# Charge and Shape at the Interface of a BON Domain Minibinder

## The target and its site

The target was a BON domain-containing protein from Terriglobales, possibly one domain of a longer chain. BON domains are small folds of helices and strands found in many bacterial proteins.

Target sequence: MAAPDNTKTNQRDRMSSEPTADQQKENKSDRELARQIRRAIVQDKSLSTYAHNVKIIAQGGMVTLKGPVKSDQEKQTIESKAAEVAGSPDKIKSELQVSDKSSNQ

The binder was an 82-residue minibinder.

Starting binder sequence: GPPLITVKGKVTYKGKTVKVELVLNDPAIADFWRDNIDMQLQDYVDFLKDGDEDSAAQILKNLKNIHLNFDNVKSATITVDD

The site on the target was strongly basic. One helix presented Arg31, Arg35, Arg38 and Arg39, with Val42 and Gln43 further along. Beside it lay a more polar patch, Thr49, Tyr50, His52 and Asn53, and then an edge formed by Lys55, Lys66, Gly67 and Pro68. The binder met this surface with two helices and the loops that followed them. Helix 1 carried a row of acids and two phenylalanines, while helix 2 was mostly polar where it touched the target.

Both the structures and the binding calls described here were computed, and none was measured. Each candidate was built on the incumbent, the best design so far, and replaced it only if predicted to bind better.

## Helix 2 beside His52 and Gln43

The modelled complex suggested that phenylalanine 32 to methionine together with asparagine 62 to glutamate, versus the incumbent, greatly loosened binding to the target. The incumbent was kept. Phe32, on helix 1, had lain against target Lys55, Lys66 and Gly67. Asn62, on helix 2, had hydrogen-bonded to target His52, and its backbone to Asn53. The new model was too uncertain for its contacts to be read. Glutamate is longer than asparagine and may have fitted poorly there, but the two edits were not separated.

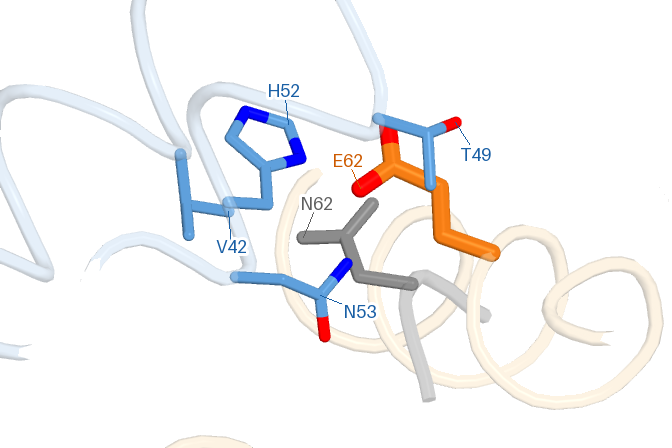
Close-up of asparagine 62 to glutamate, with the old side chain in gray, the new one in orange and target residues Val42, Thr49, His52 and Asn53 in blue. In every panel, a dashed line is a polar contact in that particular model; only those that persist from model to model count as bonds in the text.

Serine 55 to tyrosine with asparagine 62 to serine, applied to this binder, yielded what was predicted to be a much looser binder, and the incumbent stood. Tyr55, on helix 2, kept the hydrogen bond to target Gln43 and added contact with Arg39. Ser62 kept both hydrogen bonds but no longer rested against His52. Elsewhere, binder Asp50 lost its salt bridge with Arg39, and Gln58 lost contact with His52. The bulk of tyrosine may have disturbed that charge pairing.

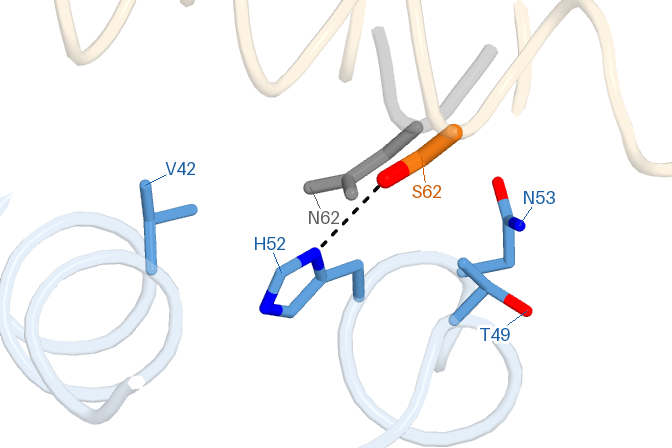
Close-up of asparagine 62 to serine, near target residues Val42, Thr49, His52 and Asn53.

## The acids of helix 1 and the flanking loops

Carrying aspartate 35 to valine, aspartate 43 to proline, aspartate 52 to histidine and phenylalanine 70 to tyrosine, the binder was probably far weaker than the incumbent, which was retained. The three aspartates had formed salt bridges with target Lys55, Arg38 and Arg39 respectively, and Phe70, in the loop after helix 2, had touched Tyr50 and Pro68. No reliable new contacts were available. Removing three negative charges from a basic surface was a likely cost, though no single edit could be blamed.

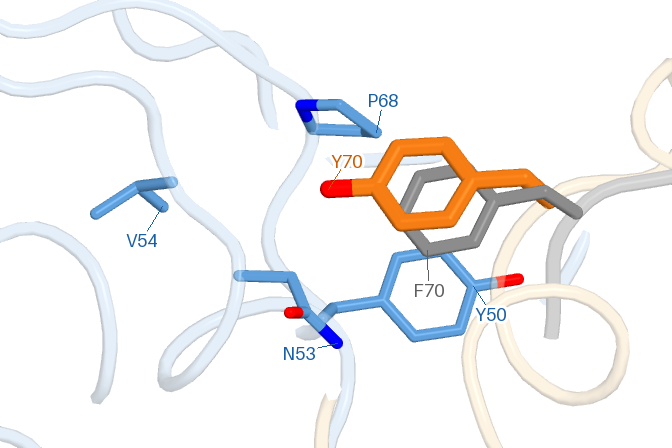
Close-up of phenylalanine 70 to tyrosine, with the variant laid onto the earlier design's pose, near target residues Tyr50, Asn53, Val54 and Pro68.

For the candidate combining glutamine 42 to aspartate, serine 55 to tryptophan, isoleucine 59 to glutamate and asparagine 69 to isoleucine, predicted affinity moved sharply down. The incumbent remained. Gln42 and Ile59 had made only marginal contact with target Arg31 and Arg38. Ser55 had hydrogen-bonded to Gln43, and Asn69 had met Tyr50 through both its side chain and its backbone. The new placement was unreliable. Tryptophan is far larger than serine and may not have fitted at position 55.

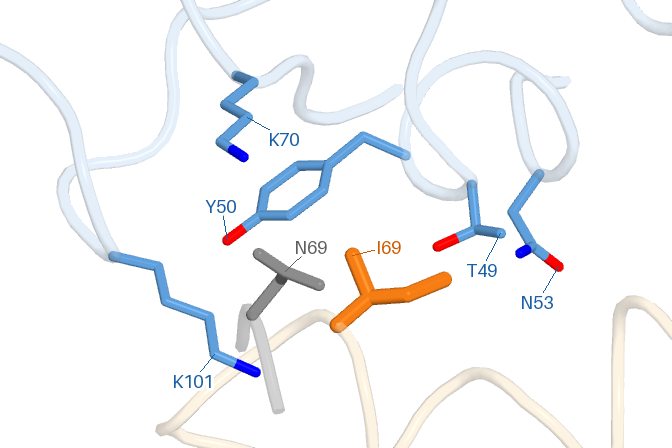
Close-up of asparagine 69 to isoleucine, near target residues Thr49, Tyr50, Asn53, Lys70 and Lys101.

When introduced into this binder, aspartate 31 to asparagine, glutamine 40 to glutamate, aspartate 52 to leucine and glutamine 58 to alanine were predicted to impair binding severely, so the incumbent was unchanged. Asp31 had only grazed target Lys55. Gln40 had contacted Arg38 and hydrogen-bonded to Asn53, Asp52 had paired with Arg39, and Gln58 had covered Val42, Lys45 and His52. The new contacts could not be trusted. The loss of Asp52's charge opposite an arginine may have contributed.

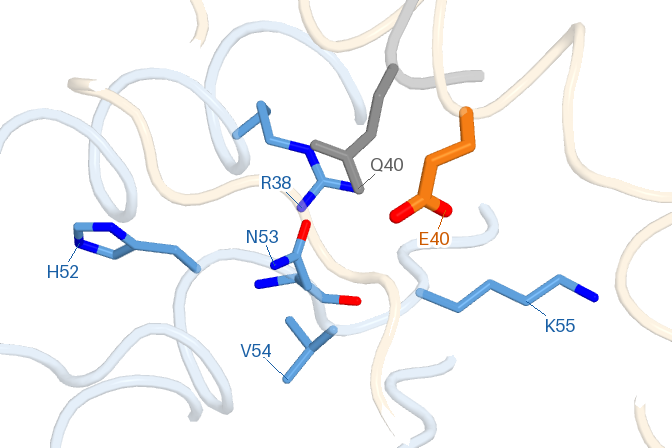
Close-up of glutamine 40 to glutamate, with the variant laid onto the earlier design's pose, near target residues Arg38, His52, Asn53, Val54 and Lys55.

## Phe32, Phe47 and the lysine edge

The candidate with lysine 10 to tryptophan, phenylalanine 32 to glutamate, phenylalanine 47 to methionine and asparagine 65 to phenylalanine was classed, by prediction, as affinity-reducing. The loss was clear, and the incumbent stayed. Position 10 lacked steady target contact before and after. Glu32 gained salt bridges with target Lys55 and Lys66 but lost Gly67. Met47 kept Arg38 and Arg39 but lost Arg35, while Phe65 settled against Thr49. The pose shifted, and binder Trp33 lost contact with Asn53. The new charge pairs apparently did not repay the lost aromatic surface.

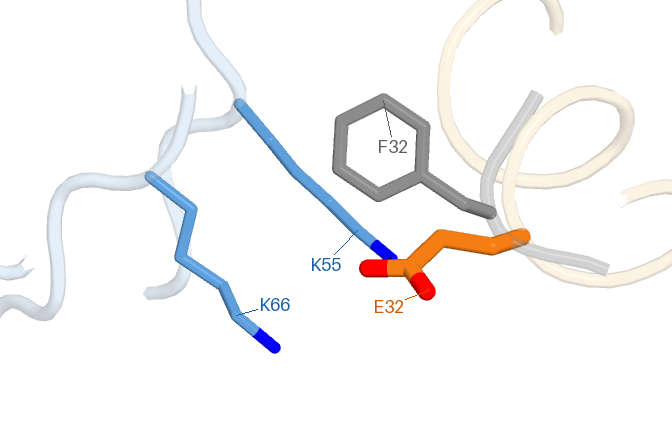
Close-up of phenylalanine 32 to glutamate, with the old binder laid onto the new pose, near target residues Lys55 and Lys66.

The modelled complex suggested that phenylalanine 32 to methionine, phenylalanine 47 to glutamine, isoleucine 59 to leucine and isoleucine 66 to histidine, versus the incumbent, loosened binding by a wide margin. The incumbent was kept. Phe47 had lain across target Arg35, Arg38 and Arg39, and Ile66 had rested against Asn53. None of the replacement contacts could be read with confidence. Losing two aromatic rings from helix 1 was a plausible cause, not an isolated one.

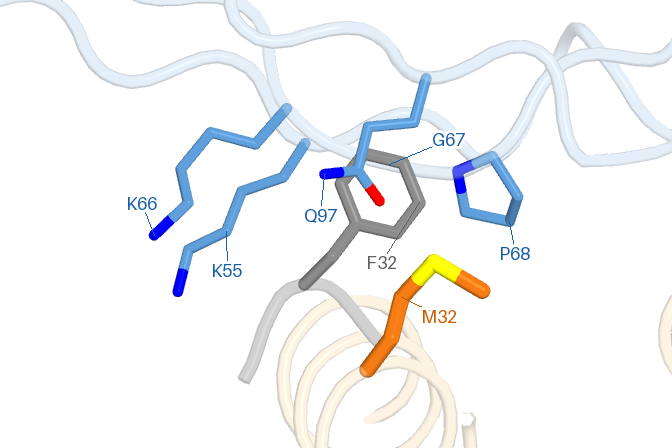
Close-up of phenylalanine 32 to methionine, near target residues Lys55, Lys66, Gly67, Pro68 and Gln97.

Phenylalanine 32 to tryptophan, aspartate 35 to valine, aspartate 43 to glutamine and aspartate 46 to proline, applied to this binder, yielded a much looser predicted binder, and the incumbent was retained. Asp46 had formed a salt bridge with target Arg31 and touched Arg35. Again, the model gave no dependable interface. Proline tends to disrupt a helix, so its placement within helix 1 may have mattered alongside the three lost acids.

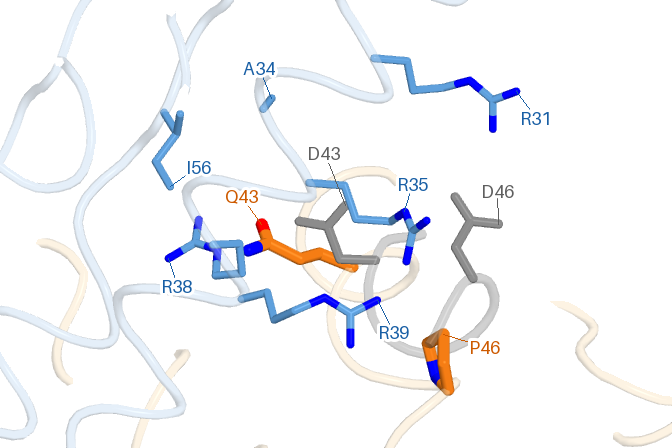
Close-up of aspartate 43 to glutamine and aspartate 46 to proline, with the variant laid onto the earlier design's pose, near target residues Arg31, Ala34, Arg35, Arg38, Arg39 and Ile56.

## The far end of helix 2 and its surroundings

Carrying isoleucine 66 to valine and asparagine 69 to threonine, the binder was probably stronger than the incumbent, and it became the new incumbent. Val66 kept contact with target Asn53. Thr69 kept its backbone hydrogen bond to Tyr50 and gained another to Lys101, while its side chain reached Thr49 and Gln105. Binder Asp54 also gained a salt bridge with Lys45, and Phe70 gained contact with Asn53. The wider contacts around Thr69 offered a plausible reason, although the pair was not separated.

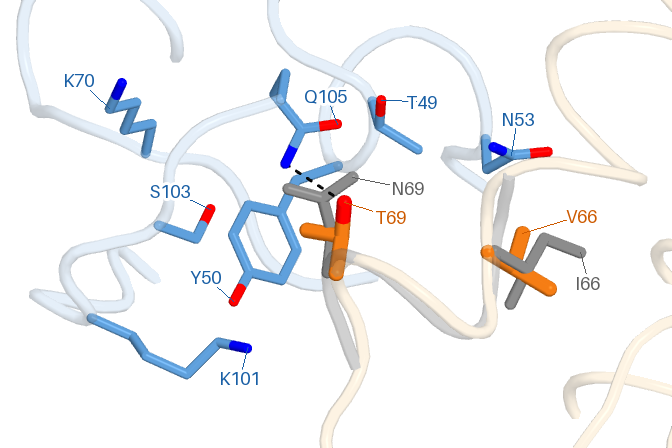
Close-up of asparagine 69 to threonine and isoleucine 66 to valine, near target residues Thr49, Tyr50, Asn53, Lys70, Lys101, Ser103 and Gln105.

For the candidate combining methionine 39 to leucine, glutamine 42 to arginine, aspartate 50 to glutamate and asparagine 62 to aspartate, predicted affinity moved up. All four edits were carried forward in a new incumbent. Leu39 kept contact with target Lys55, and Asp62 preserved the contacts of Asn62. Arg42 sat near Arg31, an unfavorable pairing of like charges. Glu50 kept its salt bridges with Arg35 and Arg39 and added contact with Arg35, helped perhaps by its longer side chain. Binder Asp46 also gained a salt bridge with Arg35.

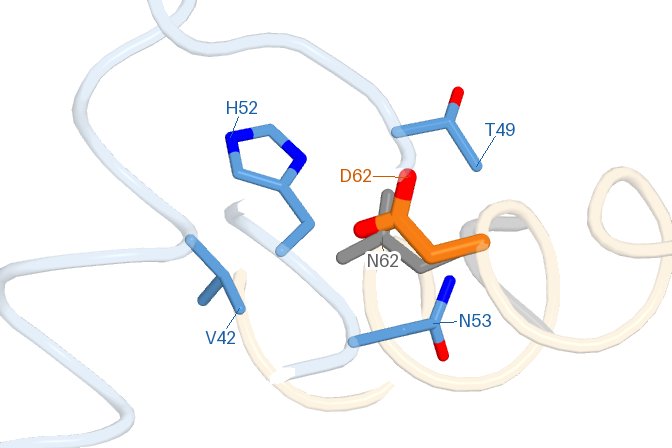
Close-up of asparagine 62 to aspartate, near target residues Val42, Thr49, His52 and Asn53.

When introduced into this binder, asparagine 65 to aspartate and phenylalanine 70 to tyrosine were predicted to have about no effect on binding, and the incumbent was kept. Asp65 made the same marginal contact with target Thr49 as before. Tyr70 kept Tyr50 and Pro68 but lost Asn53. Retaining an aromatic ring at position 70 probably limited the change.

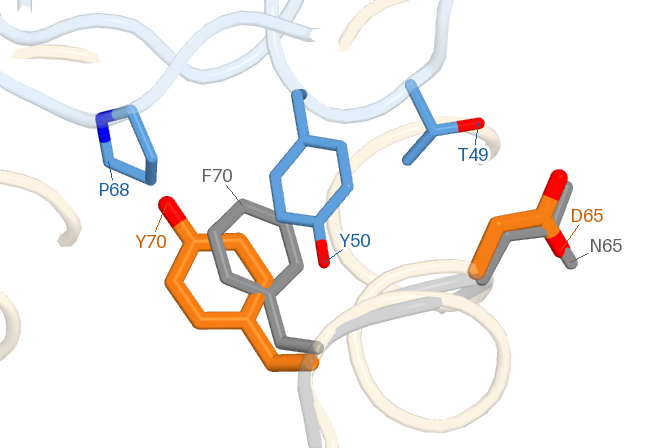
Close-up of phenylalanine 70 to tyrosine and asparagine 65 to aspartate, with the old binder laid onto the new pose, near target residues Thr49, Tyr50 and Pro68.

## Asp46, Leu63 and the chain end

The candidate with arginine 42 to phenylalanine, aspartate 46 to methionine, aspartate 62 to glutamate and leucine 63 to asparagine was classed, by prediction, as strongly affinity-reducing. The incumbent stood. Asp46 had paired with target Arg31 and Arg35, Asp62 had held His52 and Asn53, and Leu63 had brushed Asn53. The new interface could not be resolved. Methionine cannot replace aspartate's charge, a likely part of the loss.

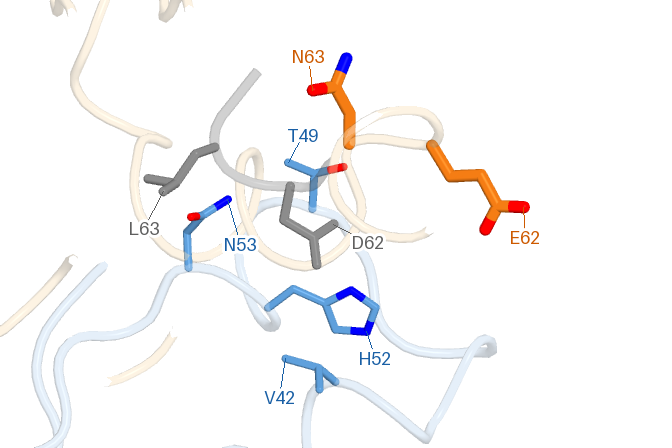
Close-up of aspartate 62 to glutamate and leucine 63 to asparagine, with the variant laid onto the earlier design's pose, near target residues Val42, Thr49, His52 and Asn53.

The modelled complex suggested that leucine 63 to threonine and aspartate 71 to asparagine, versus the incumbent, greatly loosened binding. The incumbent remained. Thr63 lost the slight contact with target Asn53, and position 71 had no steady contact in either model. Elsewhere, binder Phe32 lost Lys66, Leu39 lost Lys55 and Phe47 lost Arg38, while Trp33 gained a hydrogen bond to Asn53. These contacts did not explain so large a drop.

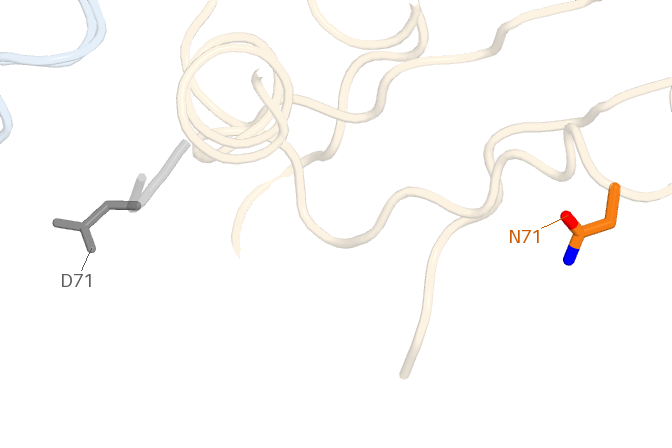
Close-up of aspartate 71 to asparagine, with the old binder laid onto the new pose and no target residue close enough to be drawn.

Aspartate 46 to asparagine, phenylalanine 47 to alanine, phenylalanine 70 to glycine and aspartate 71 to serine, applied to this binder, yielded a far looser predicted binder, so the incumbent was kept. Phe47 had covered three target arginines, and Phe70 had touched Tyr50, Asn53 and Pro68. No trustworthy contacts replaced them. The loss of two aromatic side chains was a reasonable explanation, with Asp46's missing charge another candidate cause.

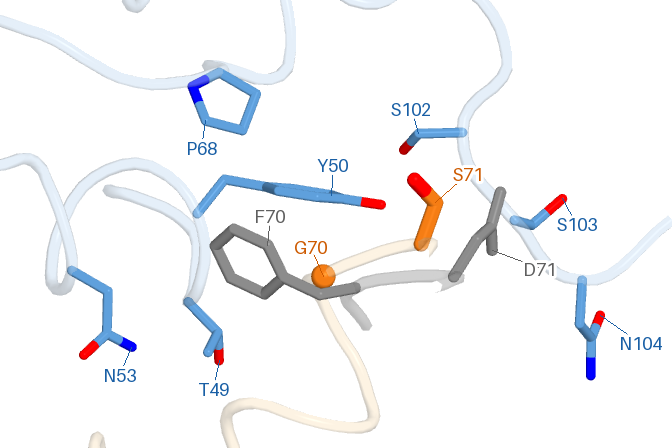
Close-up of phenylalanine 70 to glycine and aspartate 71 to serine, with the variant laid onto the earlier design's pose, near target residues Thr49, Tyr50, Asn53, Pro68, Ser102, Ser103 and Asn104.

## Both helices across the site

Carrying phenylalanine 32 to valine, asparagine 36 to histidine, aspartate 46 to glycine and phenylalanine 70 to isoleucine, the binder was probably much weaker than the incumbent, which was retained. Val32 lost steady contact with the target. His36 exchanged its contact with Lys55 for one with Asn53, to which it still hydrogen-bonded. Gly46 lost both salt bridges, and Ile70 kept only Tyr50. The smaller side chains at 32 and 46 probably left part of the surface unmet.

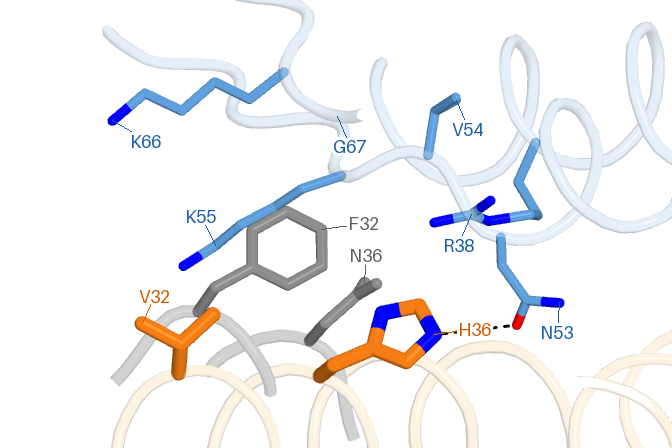
Close-up of asparagine 36 to histidine and phenylalanine 32 to valine, near target residues Arg38, Asn53, Val54, Lys55, Lys66 and Gly67.

For the candidate combining tryptophan 33 to phenylalanine and serine 55 to threonine, predicted affinity stayed about level, and the incumbent was kept. Phe33 still touched target Asn53. Thr55 kept the hydrogen bond to Gln43 and added contact with Arg39. Binder Asp35 lost its salt bridge with Lys55, while Phe32 gained a backbone hydrogen bond to that residue. Both edits conserved the key chemistry, an aromatic ring and a hydroxyl, which may account for the small effect.

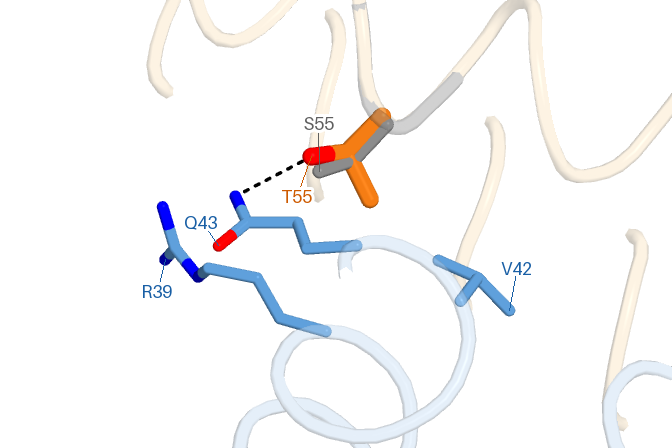
Close-up of serine 55 to threonine, near target residues Arg39, Val42 and Gln43.

When introduced into this binder, glutamine 40 to serine, aspartate 46 to valine, glutamate 50 to leucine and threonine 69 to isoleucine were predicted to impair binding severely, and the incumbent stood. Ser40 hydrogen-bonded to target Arg38 but lost Asn53. Val46 touched Arg35 without a salt bridge, and Leu50 made only faint contact with Arg35 and Arg39. Ile69 kept the contacts of Thr69. Losing two acids opposite arginines was the likeliest cause.

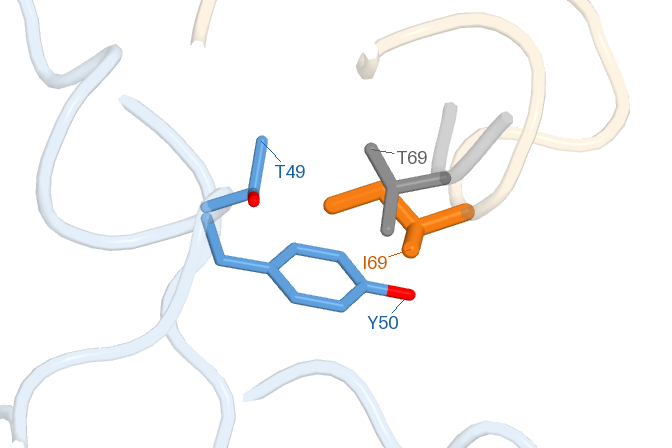
Close-up of threonine 69 to isoleucine, near target residues Thr49 and Tyr50.

## The overall best design

The best design overall was the incumbent carrying Leu39, Arg42, Glu50, Asp62, Val66 and Thr69. It was predicted to bind better than the starting binder.

Final binder sequence: GPPLITVKGKVTYKGKTVKVELVLNDPAIADFWRDNIDLQLRDYVDFLKEGDEDSAAQILKDLKNVHLTFDNVKSATITVDD

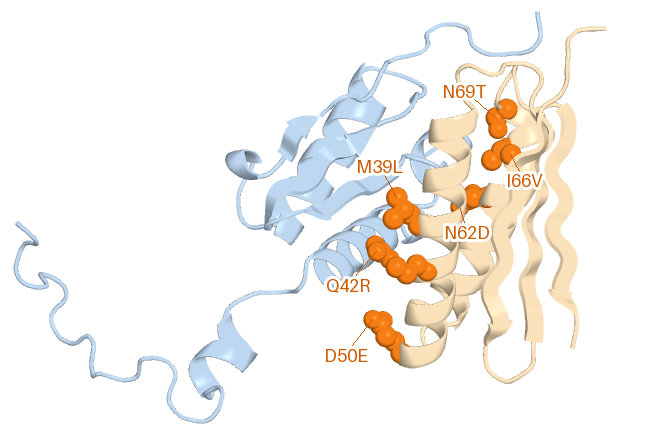
The whole final complex, with the target in pale blue, the binder in pale orange and the side chains that differ from the start as orange spheres.

## What this target wants from a binder

The predictions favored acids on helix 1 facing the target's arginines. Every replacement of Asp46 accompanied a loss, whether proline, methionine, asparagine, glycine or valine. Glutamate at 50 belonged to an improved design, and leucine there to a poor one. Aromatic side chains were favored at 32 and 47, where every substitution tried came with weaker predicted binding. At 70, tyrosine was tolerated in one pair, whereas glycine and isoleucine appeared only in losing groups.

Helix 2 favored modest, polar side chains. Position 55 accepted serine or threonine, while tyrosine and tryptophan came with losses. Position 62 suited asparagine or aspartate, each able to hydrogen-bond to His52, but serine and the longer glutamate fared poorly in combination. Threonine at 69 accompanied an improvement. Isoleucine did not, although it kept the contacts once.

The predictions advised against stripping acids from helix 1, placing proline within it, or crowding position 55. Arg42 should not be read as a call for positive charge, since it arrived with three other edits and sat near Arg31. Leu63 and Asp71 also deserved caution, for reasons the contacts did not show. No edit was tested alone, so these preferences remain inferences from combinations.